# Substitutions in a nanobody designed against 8-oxo-dGTP diphosphatase

The starting design is a 119-residue nanobody (VHH) modelled against 8-oxo-dGTP diphosphatase from a Gammaproteobacteria bacterium. All structures and outcomes here are computed by structure prediction, and none has been measured. Numbering runs sequentially along each chain and follows no antibody scheme.

Target sequence: MNINEKFLQVVIGIIGNSKGEFLLSTRHTKPIYNDYLEFPGGKVKSSETNEDALIRELREEITISAEEFYAMDSIVYQYDNLDVELHPYRVISYSGKPVANEEEDIIWVSKKCLEEKKILPGSVAVIYDLLS

Starting nanobody sequence: QVQLQESGGGLVQAGGSLRLSCAASGTIVSDAGNGWYRQAPGKQREWVAGIVGDGTKLYADFVKGRFTISRDNAKNTVFLQMNSLKPEDTAVYYCNRHERPRKRDDNPWGKGTQVTVSS

The predicted pose of the binder on its target:
Amino acid sequence: MNINEKFLQVVIGIIGNSKGEFLLSTRHTKPIYNDYLEFPGGKVKSSETNEDALIRELREEITISAEEFYAMDSIVYQYDNLDVELHPYRVISYSGKPVANEEEDIIWVSKKCLEEKKILPGSVAVIYDLLS
Amino acid sequence: QVQLQESGGGLVQAGGSLRLSCAASGTIVSDAGNGWYRQAPGKQREWVAGIVGDGTKLYADFVKGRFTISRDNAKNTVFLQMNSLKPEDTAVYYCNRHERPRKRDDNPWGKGTQVTVSS
Repeated sequence: MNINEKFLQVVIGIIGNSKGEFLLSTRHTKPIYNDYLEFPGGKVKSSETNEDALIRELREEITISAEEFYAMDSIVYQYDNLDVELHPYRVISYSGKPVANEEEDIIWVSKKCLEEKKILPGSVAVIYDLLS
Repeated sequence: QVQLQESGGGLVQAGGSLRLSCAASGTIVSDAGNGWYRQAPGKQREWVAGIVGDGTKLYADFVKGRFTISRDNAKNTVFLQMNSLKPEDTAVYYCNRHERPRKRDDNPWGKGTQVTVSS
């Protein structure tokens, strides 16, 4: 069924505010990436589209209903034991107020602070594309 | 026509340093994002570092603290200073640019410059 078995399919939401900050979440899991920040998102299920996954993940993780968004170029990132195809979406509008639903915190990060933070490596390439 | 030319590669022992250059013509390096990428045998091309139009520098985690990207606007050139090189840094290194707003679907890749780090 899935011809993309080499690459785990992942969506992320790029959410900004009027101060030019971006919404990221803390990570409390995987030992290799402990304390890294990442954009909210998650794995795409075999029975859904990328857009369906984005909407589901943002509702589940940060309690928002994404309304208008567009796809950015996908990025393949090769971790030591897992290859990921990352599908970033720029979220233009949403309803709800971002509040973490899981065992993680959310923070708004300024452009300057992005240089100083530990960010999941695949997401750093997305930030480069976003800011370019 | 935008052209980007990589240079500065070579053979170096582990722990050594190299400085790569990306000379641009047909464009101004400060008008867009400029990134370094690498491709090792049997692997896909991966992003290494980038400098965006306002000078903000970003690095892949596997090179942070060892590599430094910089830009010389007078020479219209982007550099990658690579220190503390390891055998796993062996790859062909490419530079490319990313314009905002996106005006081209792709920028062609150059020939790159070979970096070989021996043990």

The nanobody sits against the target's C-terminal helix. The backbone of its CDR1 residues Asn34 and Gly35 hydrogen-bonds to target Tyr128, while framework Trp47, CDR2 Val52 and Leu58, and CDR3 His98 pack against the same tyrosine. Further out, binder Asp54 forms a salt bridge with target Lys111, and binder Arg102 forms one with target Asp73.

Each candidate is made from, and compared with, the best design so far, called the baseline. All substitutions are in the nanobody.

## 1. Val52Ile and His98Arg

Together, Val52Ile in CDR2 and His98Arg in CDR3 are predicted to improve binding. Ile52 packs on target Tyr128, Leu131 and Ser132, as valine did. Arg98 still lies against Tyr128 and Ser132, but replaces the histidine's hydrogen bond to the backbone of target Asp129 with a salt bridge to its side chain. Binder Arg102 loses its salt bridge with target Asp73.

A slightly larger hydrophobic group and a new charge pair could both help, and this candidate cannot separate them. Both substitutions enter the baseline.

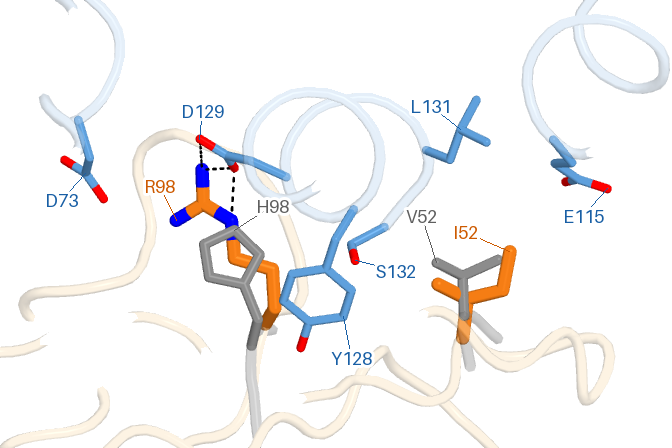
Val52Ile and His98Arg with target Asp73, Tyr128, Asp129, Leu131 and Ser132, showing old side chains in gray, new ones in orange and target residues in blue. Each close-up shows one of several predicted models, with close polar atoms joined by dashes; a bond that most other predictions lack is treated as absent in the text.

## 2. Gly50Leu and Arg104Phe

The pairing of Gly50Leu in CDR2 with Arg104Phe in CDR3 has a strongly negative predicted effect, and the model cannot place the nanobody reliably. In the baseline, Gly50 just grazes target Tyr128, and Arg104 forms a salt bridge with target Asp73. Leucine may crowd the tyrosine, and phenylalanine cannot pair with a carboxylate. Either could be responsible, and neither is kept.

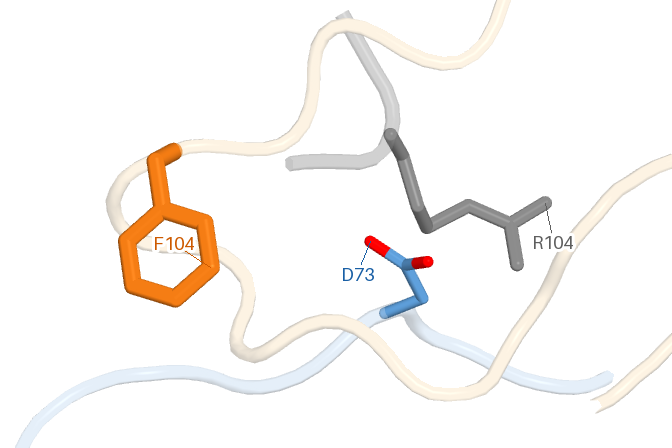
Arg104Phe beside target Asp73, with the candidate laid onto the baseline pose.

## 3. Leu58Ile and Arg102Trp

Combining Leu58Ile in CDR2 with Arg102Trp in CDR3 is predicted to impair binding severely, leaving no trustworthy pose. Leu58 had packed on target Ile127 and Tyr128, whereas Arg102 had no persistent target contact. Isoleucine branches closer to the backbone and may fit the helix less well, or the bulky tryptophan may disturb CDR3. The cause is unresolved, and the baseline stands.

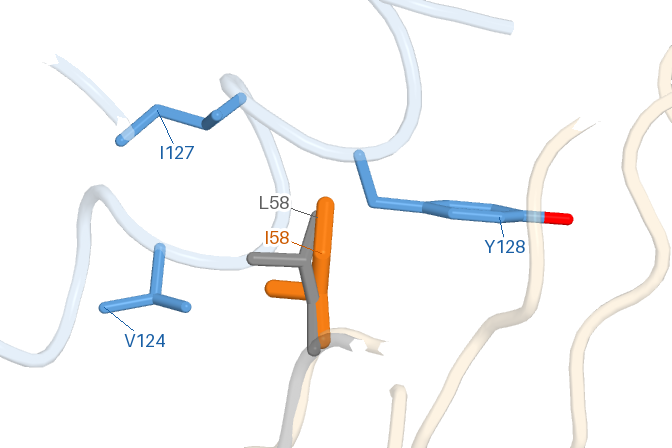
Leu58Ile near target Val124, Ile127 and Tyr128.

## 4. Asn107Ser

Asn107Ser in CDR3 leaves predicted binding essentially unchanged. Neither side chain makes lasting contact with the target, which fits a neutral exchange of small polar residues. Binder Arg102 regains its salt bridge with target Asp73, with no evident benefit. The substitution is not carried forward.

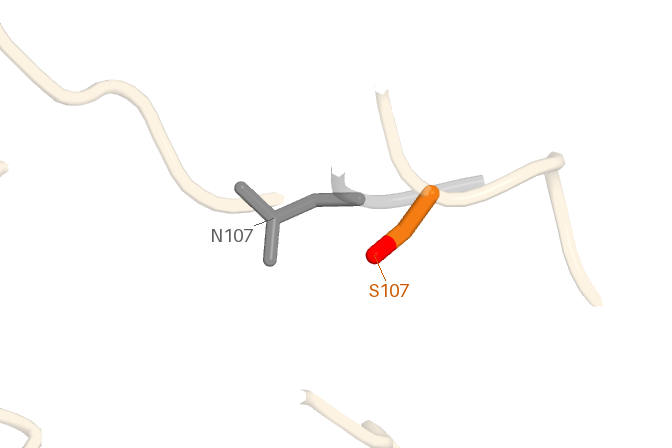
Asn107Ser, with no target residue close enough to be drawn.

## 5. Gly33Arg

Gly33Arg in CDR1 is heavily disfavored by the calculation, which finds no dependable pose. Gly33 lightly touches target Tyr128 and Ser132 and directly precedes the binder residues whose backbone bonds to that tyrosine. A large side chain may not fit here, or the loop may need a conformation that glycine adopts more readily. The baseline keeps Gly33.

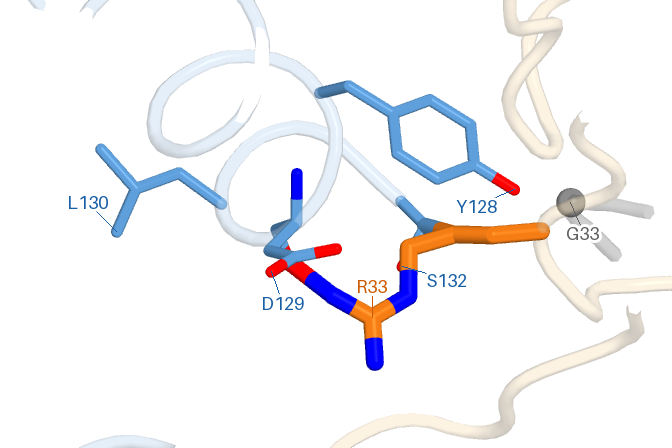
Gly33Arg near target Tyr128, Asp129, Leu130 and Ser132.

## 6. Ile52Tyr

With Ile52Tyr in CDR2, the predicted effect is sharply negative and the nanobody's placement becomes uncertain. Isoleucine packs among target Tyr128, Leu131 and Ser132, as valine did before it. A long, rigid aromatic side chain is probably too large for that space, so Ile52 stays.

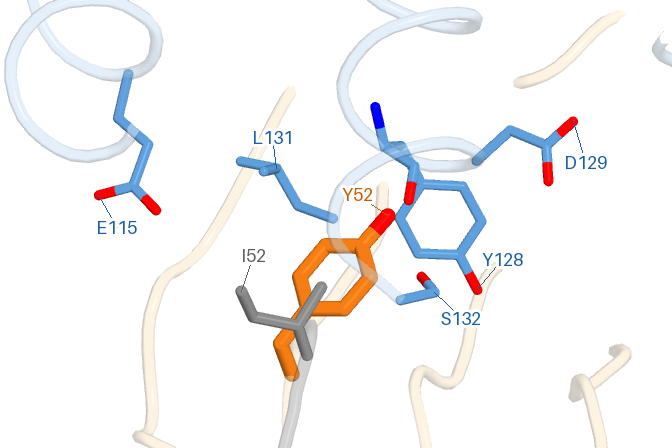
Ile52Tyr laid onto the baseline pose, with target Glu115, Tyr128, Asp129, Leu131 and Ser132.

## 7. Gly50Thr

Gly50Thr in CDR2 is predicted to diminish binding greatly, and no reliable pose emerges. The glycine makes only glancing contact with target Tyr128, yet even a modest side chain is poorly tolerated. Gly50 probably leaves the room that the tyrosine occupies, which would also account for the result with leucine in candidate 2. The substitution is dropped.

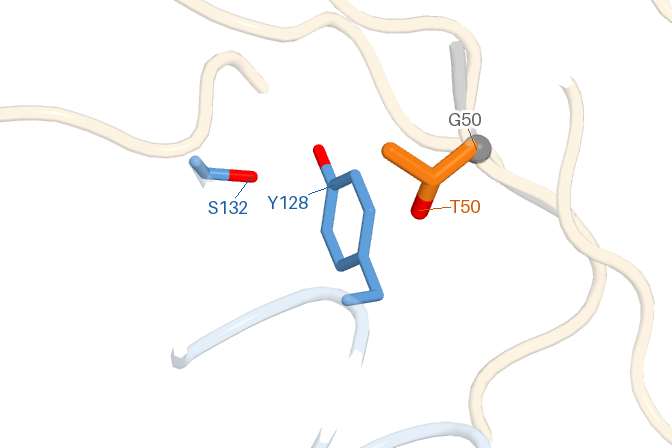
Gly50Thr laid onto the baseline pose, near target Tyr128 and Ser132.

## 8. Leu58Phe

Leu58Phe in CDR2 is predicted to boost binding. The phenylalanine keeps the leucine's packing on target Ile127 and Tyr128 and also reaches target Val124 and Glu115. Its broad ring appears to cover more of the helix's hydrophobic face, suggesting that there is spare room here that position 52 lacks. Phe58 joins the baseline.

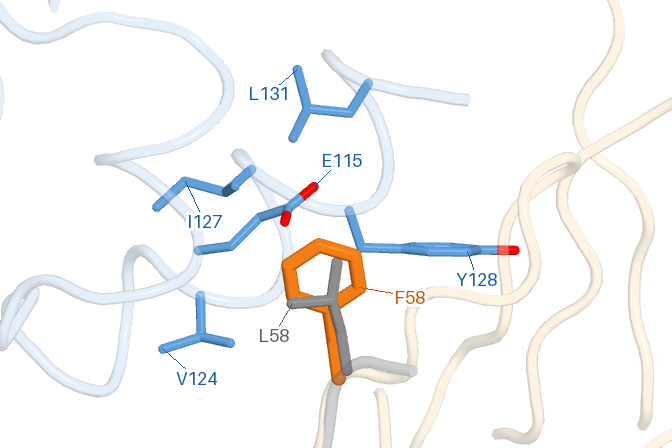
Leu58Phe with target Glu115, Val124, Ile127, Tyr128 and Leu131.

## 9. Arg98His

Arg98His, which restores the original CDR3 residue, is disfavored by the calculation. In the current baseline, Arg98 forms salt bridges with target Asp73 and Asp129 while packing on Tyr128. Histidine retains only the packing, presumably because it is shorter and mostly uncharged. This reversal isolates position 98 and suggests that arginine contributed to the gain in candidate 1. Arg98 is retained.

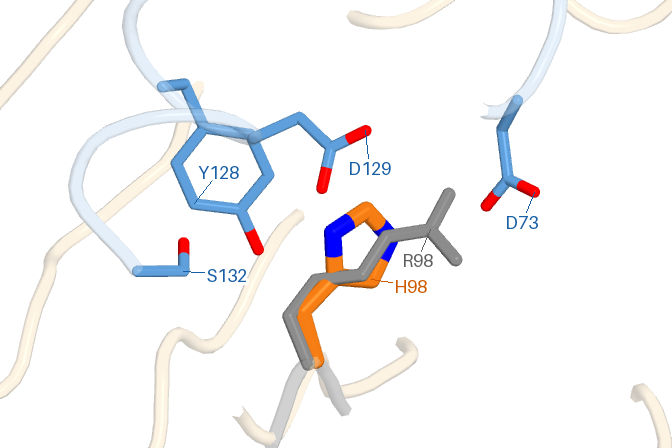
Arg98His with target Asp73, Tyr128, Asp129 and Ser132.

## 10. Arg100Tyr

For Arg100Tyr in CDR3, the predicted effect is negative. Arginine caps the end of the target helix, hydrogen-bonding to the backbone of Asp129, Leu130 and Ser132, whereas tyrosine makes no sustained contact. An unfavorable proximity between binder Asp54 and target Glu115 also disappears, yet the net result is a loss. The cost could come from the missing bonds or from accommodating the ring. The baseline is unchanged.

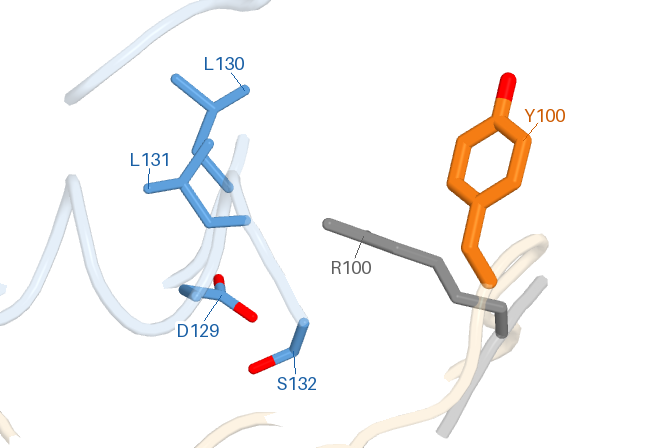
Arg100Tyr beside target Asp129, Leu130, Leu131 and Ser132.

## 11. Arg100Ser

Arg100Ser, at the same CDR3 position, has a roughly neutral predicted effect. Serine also gives up the backbone hydrogen bonds and only brushes target Ser132, while binder Lys103 gains packing on target Ala71. The lost bonds alone are therefore unlikely to explain the tyrosine result. A small residue may let the loop settle and compensate where a bulky ring does not. With no clear gain, Arg100 remains.

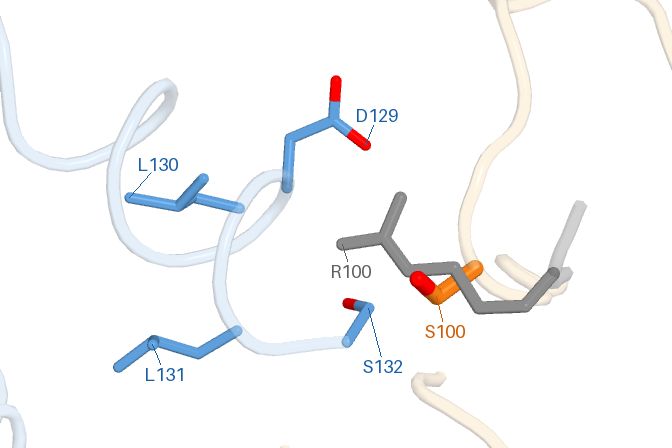
Arg100Ser beside target Asp129, Leu130, Leu131 and Ser132.

## 12. Gly33Ile and Arg98Lys

Gly33Ile in CDR1 together with Arg98Lys in CDR3 is predicted to impair binding substantially, and the pose is no longer well defined. Isoleucine adds bulk where glycine skimmed target Tyr128 and Ser132. Lysine keeps the positive charge but lacks the broad guanidinium group with which arginine bridges target Asp73 and Asp129. This candidate cannot apportion the loss, and neither substitution is adopted.

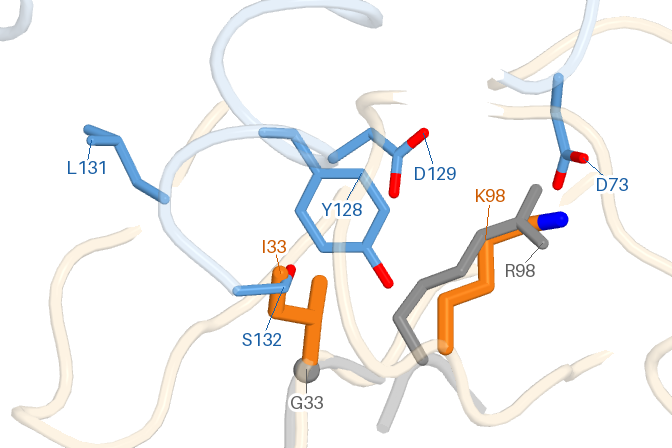
Gly33Ile and Arg98Lys laid onto the baseline pose, with target Asp73, Tyr128, Asp129, Leu131 and Ser132.

## 13. Gly33Ile

On its own, Gly33Ile is strongly disfavored by the calculation and again gives no credible pose. It is thus sufficient to explain candidate 12, leaving the effect of lysine at position 98 unknown. Charged arginine and hydrophobic isoleucine fare alike here, which points to limited space beside target Tyr128 and Ser132, or to a backbone requirement for glycine. Gly33 stays.

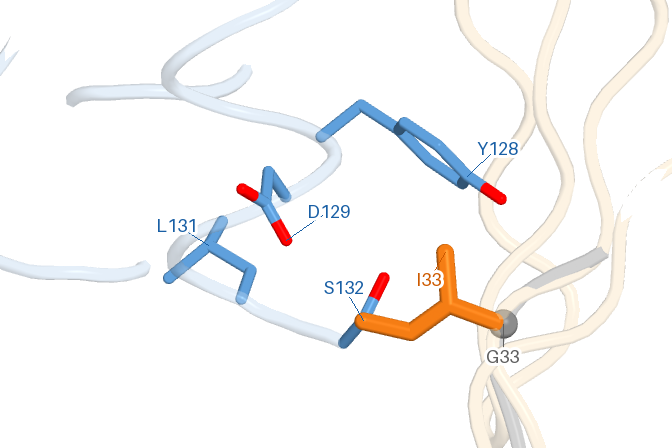
Gly33Ile laid onto the baseline pose, near target Tyr128, Asp129, Leu131 and Ser132.

## 14. Ile51Ser and Arg98Leu

Ile51Ser in CDR2 and Arg98Leu in CDR3 jointly have a large negative predicted effect, with no convincing placement of the nanobody. Leucine cannot form the arginine's salt bridges to target Asp73 and Asp129. Ile51 has only marginal contact with target Tyr128, but this position usually faces the nanobody core, so serine may loosen CDR2. Both explanations remain open, and the baseline holds.

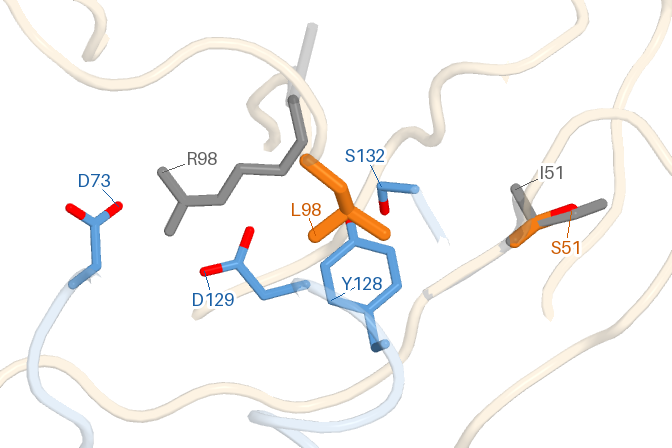
Ile51Ser and Arg98Leu laid onto the baseline pose, with target Asp73, Tyr128, Asp129 and Ser132.

## 15. Ile52Leu and Arg102His

The candidate carrying Ile52Leu in CDR2 and Arg102His in CDR3 is predicted to diminish binding. Leucine packs on target Tyr128, Leu131 and Ser132, just as isoleucine does. Arg102, which in this baseline packs on target Tyr70 and hydrogen-bonds to the backbone of Ala71, becomes a histidine with no stable contact. That is the more visible change, but a poorer fit of leucine cannot be excluded. Neither is kept.

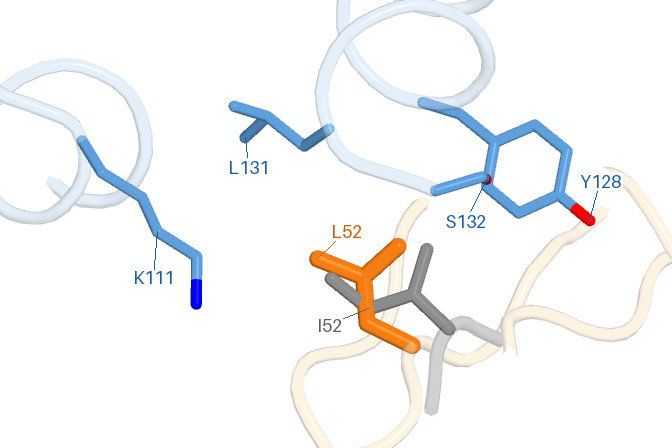
Ile52Leu with target Lys111, Tyr128, Leu131 and Ser132.

## 16. Pro101Gly

Pro101Gly in CDR3 is favored by the calculation. Neither proline nor glycine holds a contact with the target, and the gains appear further along the loop. Binder Lys103 now hydrogen-bonds to the backbone of target Ala71 and packs on Asp73, and the backbone of binder Arg104 hydrogen-bonds to Asp73. Removing the proline's constraint probably lets CDR3 lie closer to this target loop. Gly101 is added to the baseline.

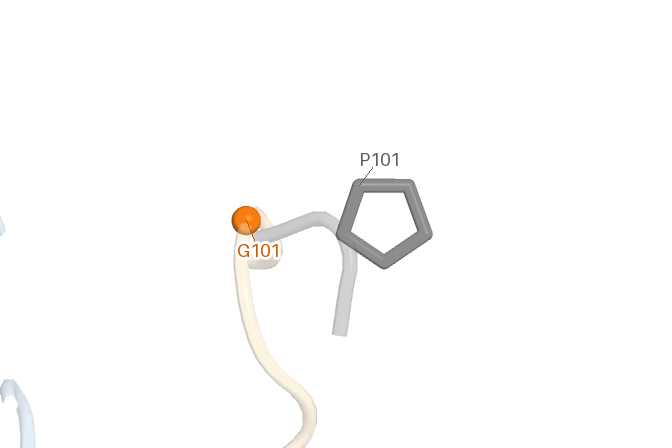
Pro101Gly, with no target residue near enough to be shown.

## 17. Asp54Ser

Asp54Ser in CDR2 is predicted to impair binding. Serine exchanges the salt bridge with target Lys111 for a hydrogen bond to target Glu115. Binder Ile52 shifts its packing from target Ser132 to Glu115 and binder Arg98 gains contact with Ser132, but the Arg98 salt bridge to target Asp73 and the Lys103 bond to target Ala71 are lost. The charge pair with Lys111 may therefore help to position the whole nanobody. Asp54 is retained.

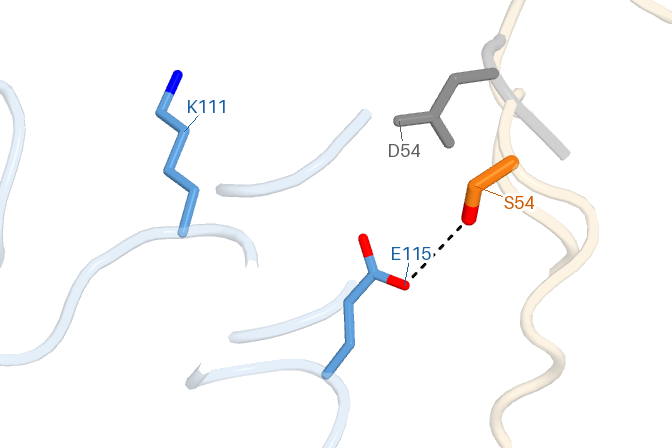
Asp54Ser between target Lys111 and Glu115.

## The resulting design

The best design is candidate 16, which carries Val52Ile, Leu58Phe, His98Arg and Pro101Gly. It is predicted to improve binding greatly over the start, although confidence in its modelled interface is only moderate.

Final nanobody sequence: QVQLQESGGGLVQAGGSLRLSCAASGTIVSDAGNGWYRQAPGKQREWVAGIIGDGTKFYADFVKGRFTISRDNAKNTVFLQMNSLKPEDTAVYYCNRRERGRKRDDNPWGKGTQVTVSS

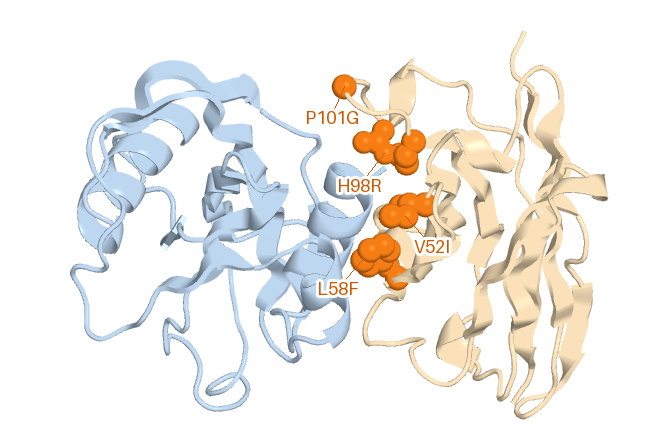
The whole final complex, with the target in pale blue, the nanobody in pale orange and the side chains that differ from the start as orange spheres.

## What this target wants from a binder

The predictions favor a close hydrophobic fit around target Tyr128 and its helix. Binder Trp47 and the backbone of Asn34 and Gly35 engage this tyrosine in both the starting and final designs, though they were never varied. Position 58 benefits from phenylalanine, which spans target Val124, Ile127 and Tyr128, while position 52 suits a compact aliphatic residue such as isoleucine.

Around this core, the calculations favor complementary charges: Asp54 opposite target Lys111, and Arg98 between target Asp73 and Asp129. Arg104 pairs with the same aspartates in the final model, but its contribution was not isolated. Glycine at position 101 appears to help CDR3 reach the target loop from Ala71 to Ser74, and serine is tolerated at positions 100 and 107.

The changes to avoid, on these predictions, are replacing Gly33 or Gly50 with bulkier residues, placing tyrosine at position 52 or 100, and removing the charge at position 54 or 98. The two glycines make little contact themselves, yet every replacement tried is heavily disfavored, so the space beside target Tyr128 appears best left open.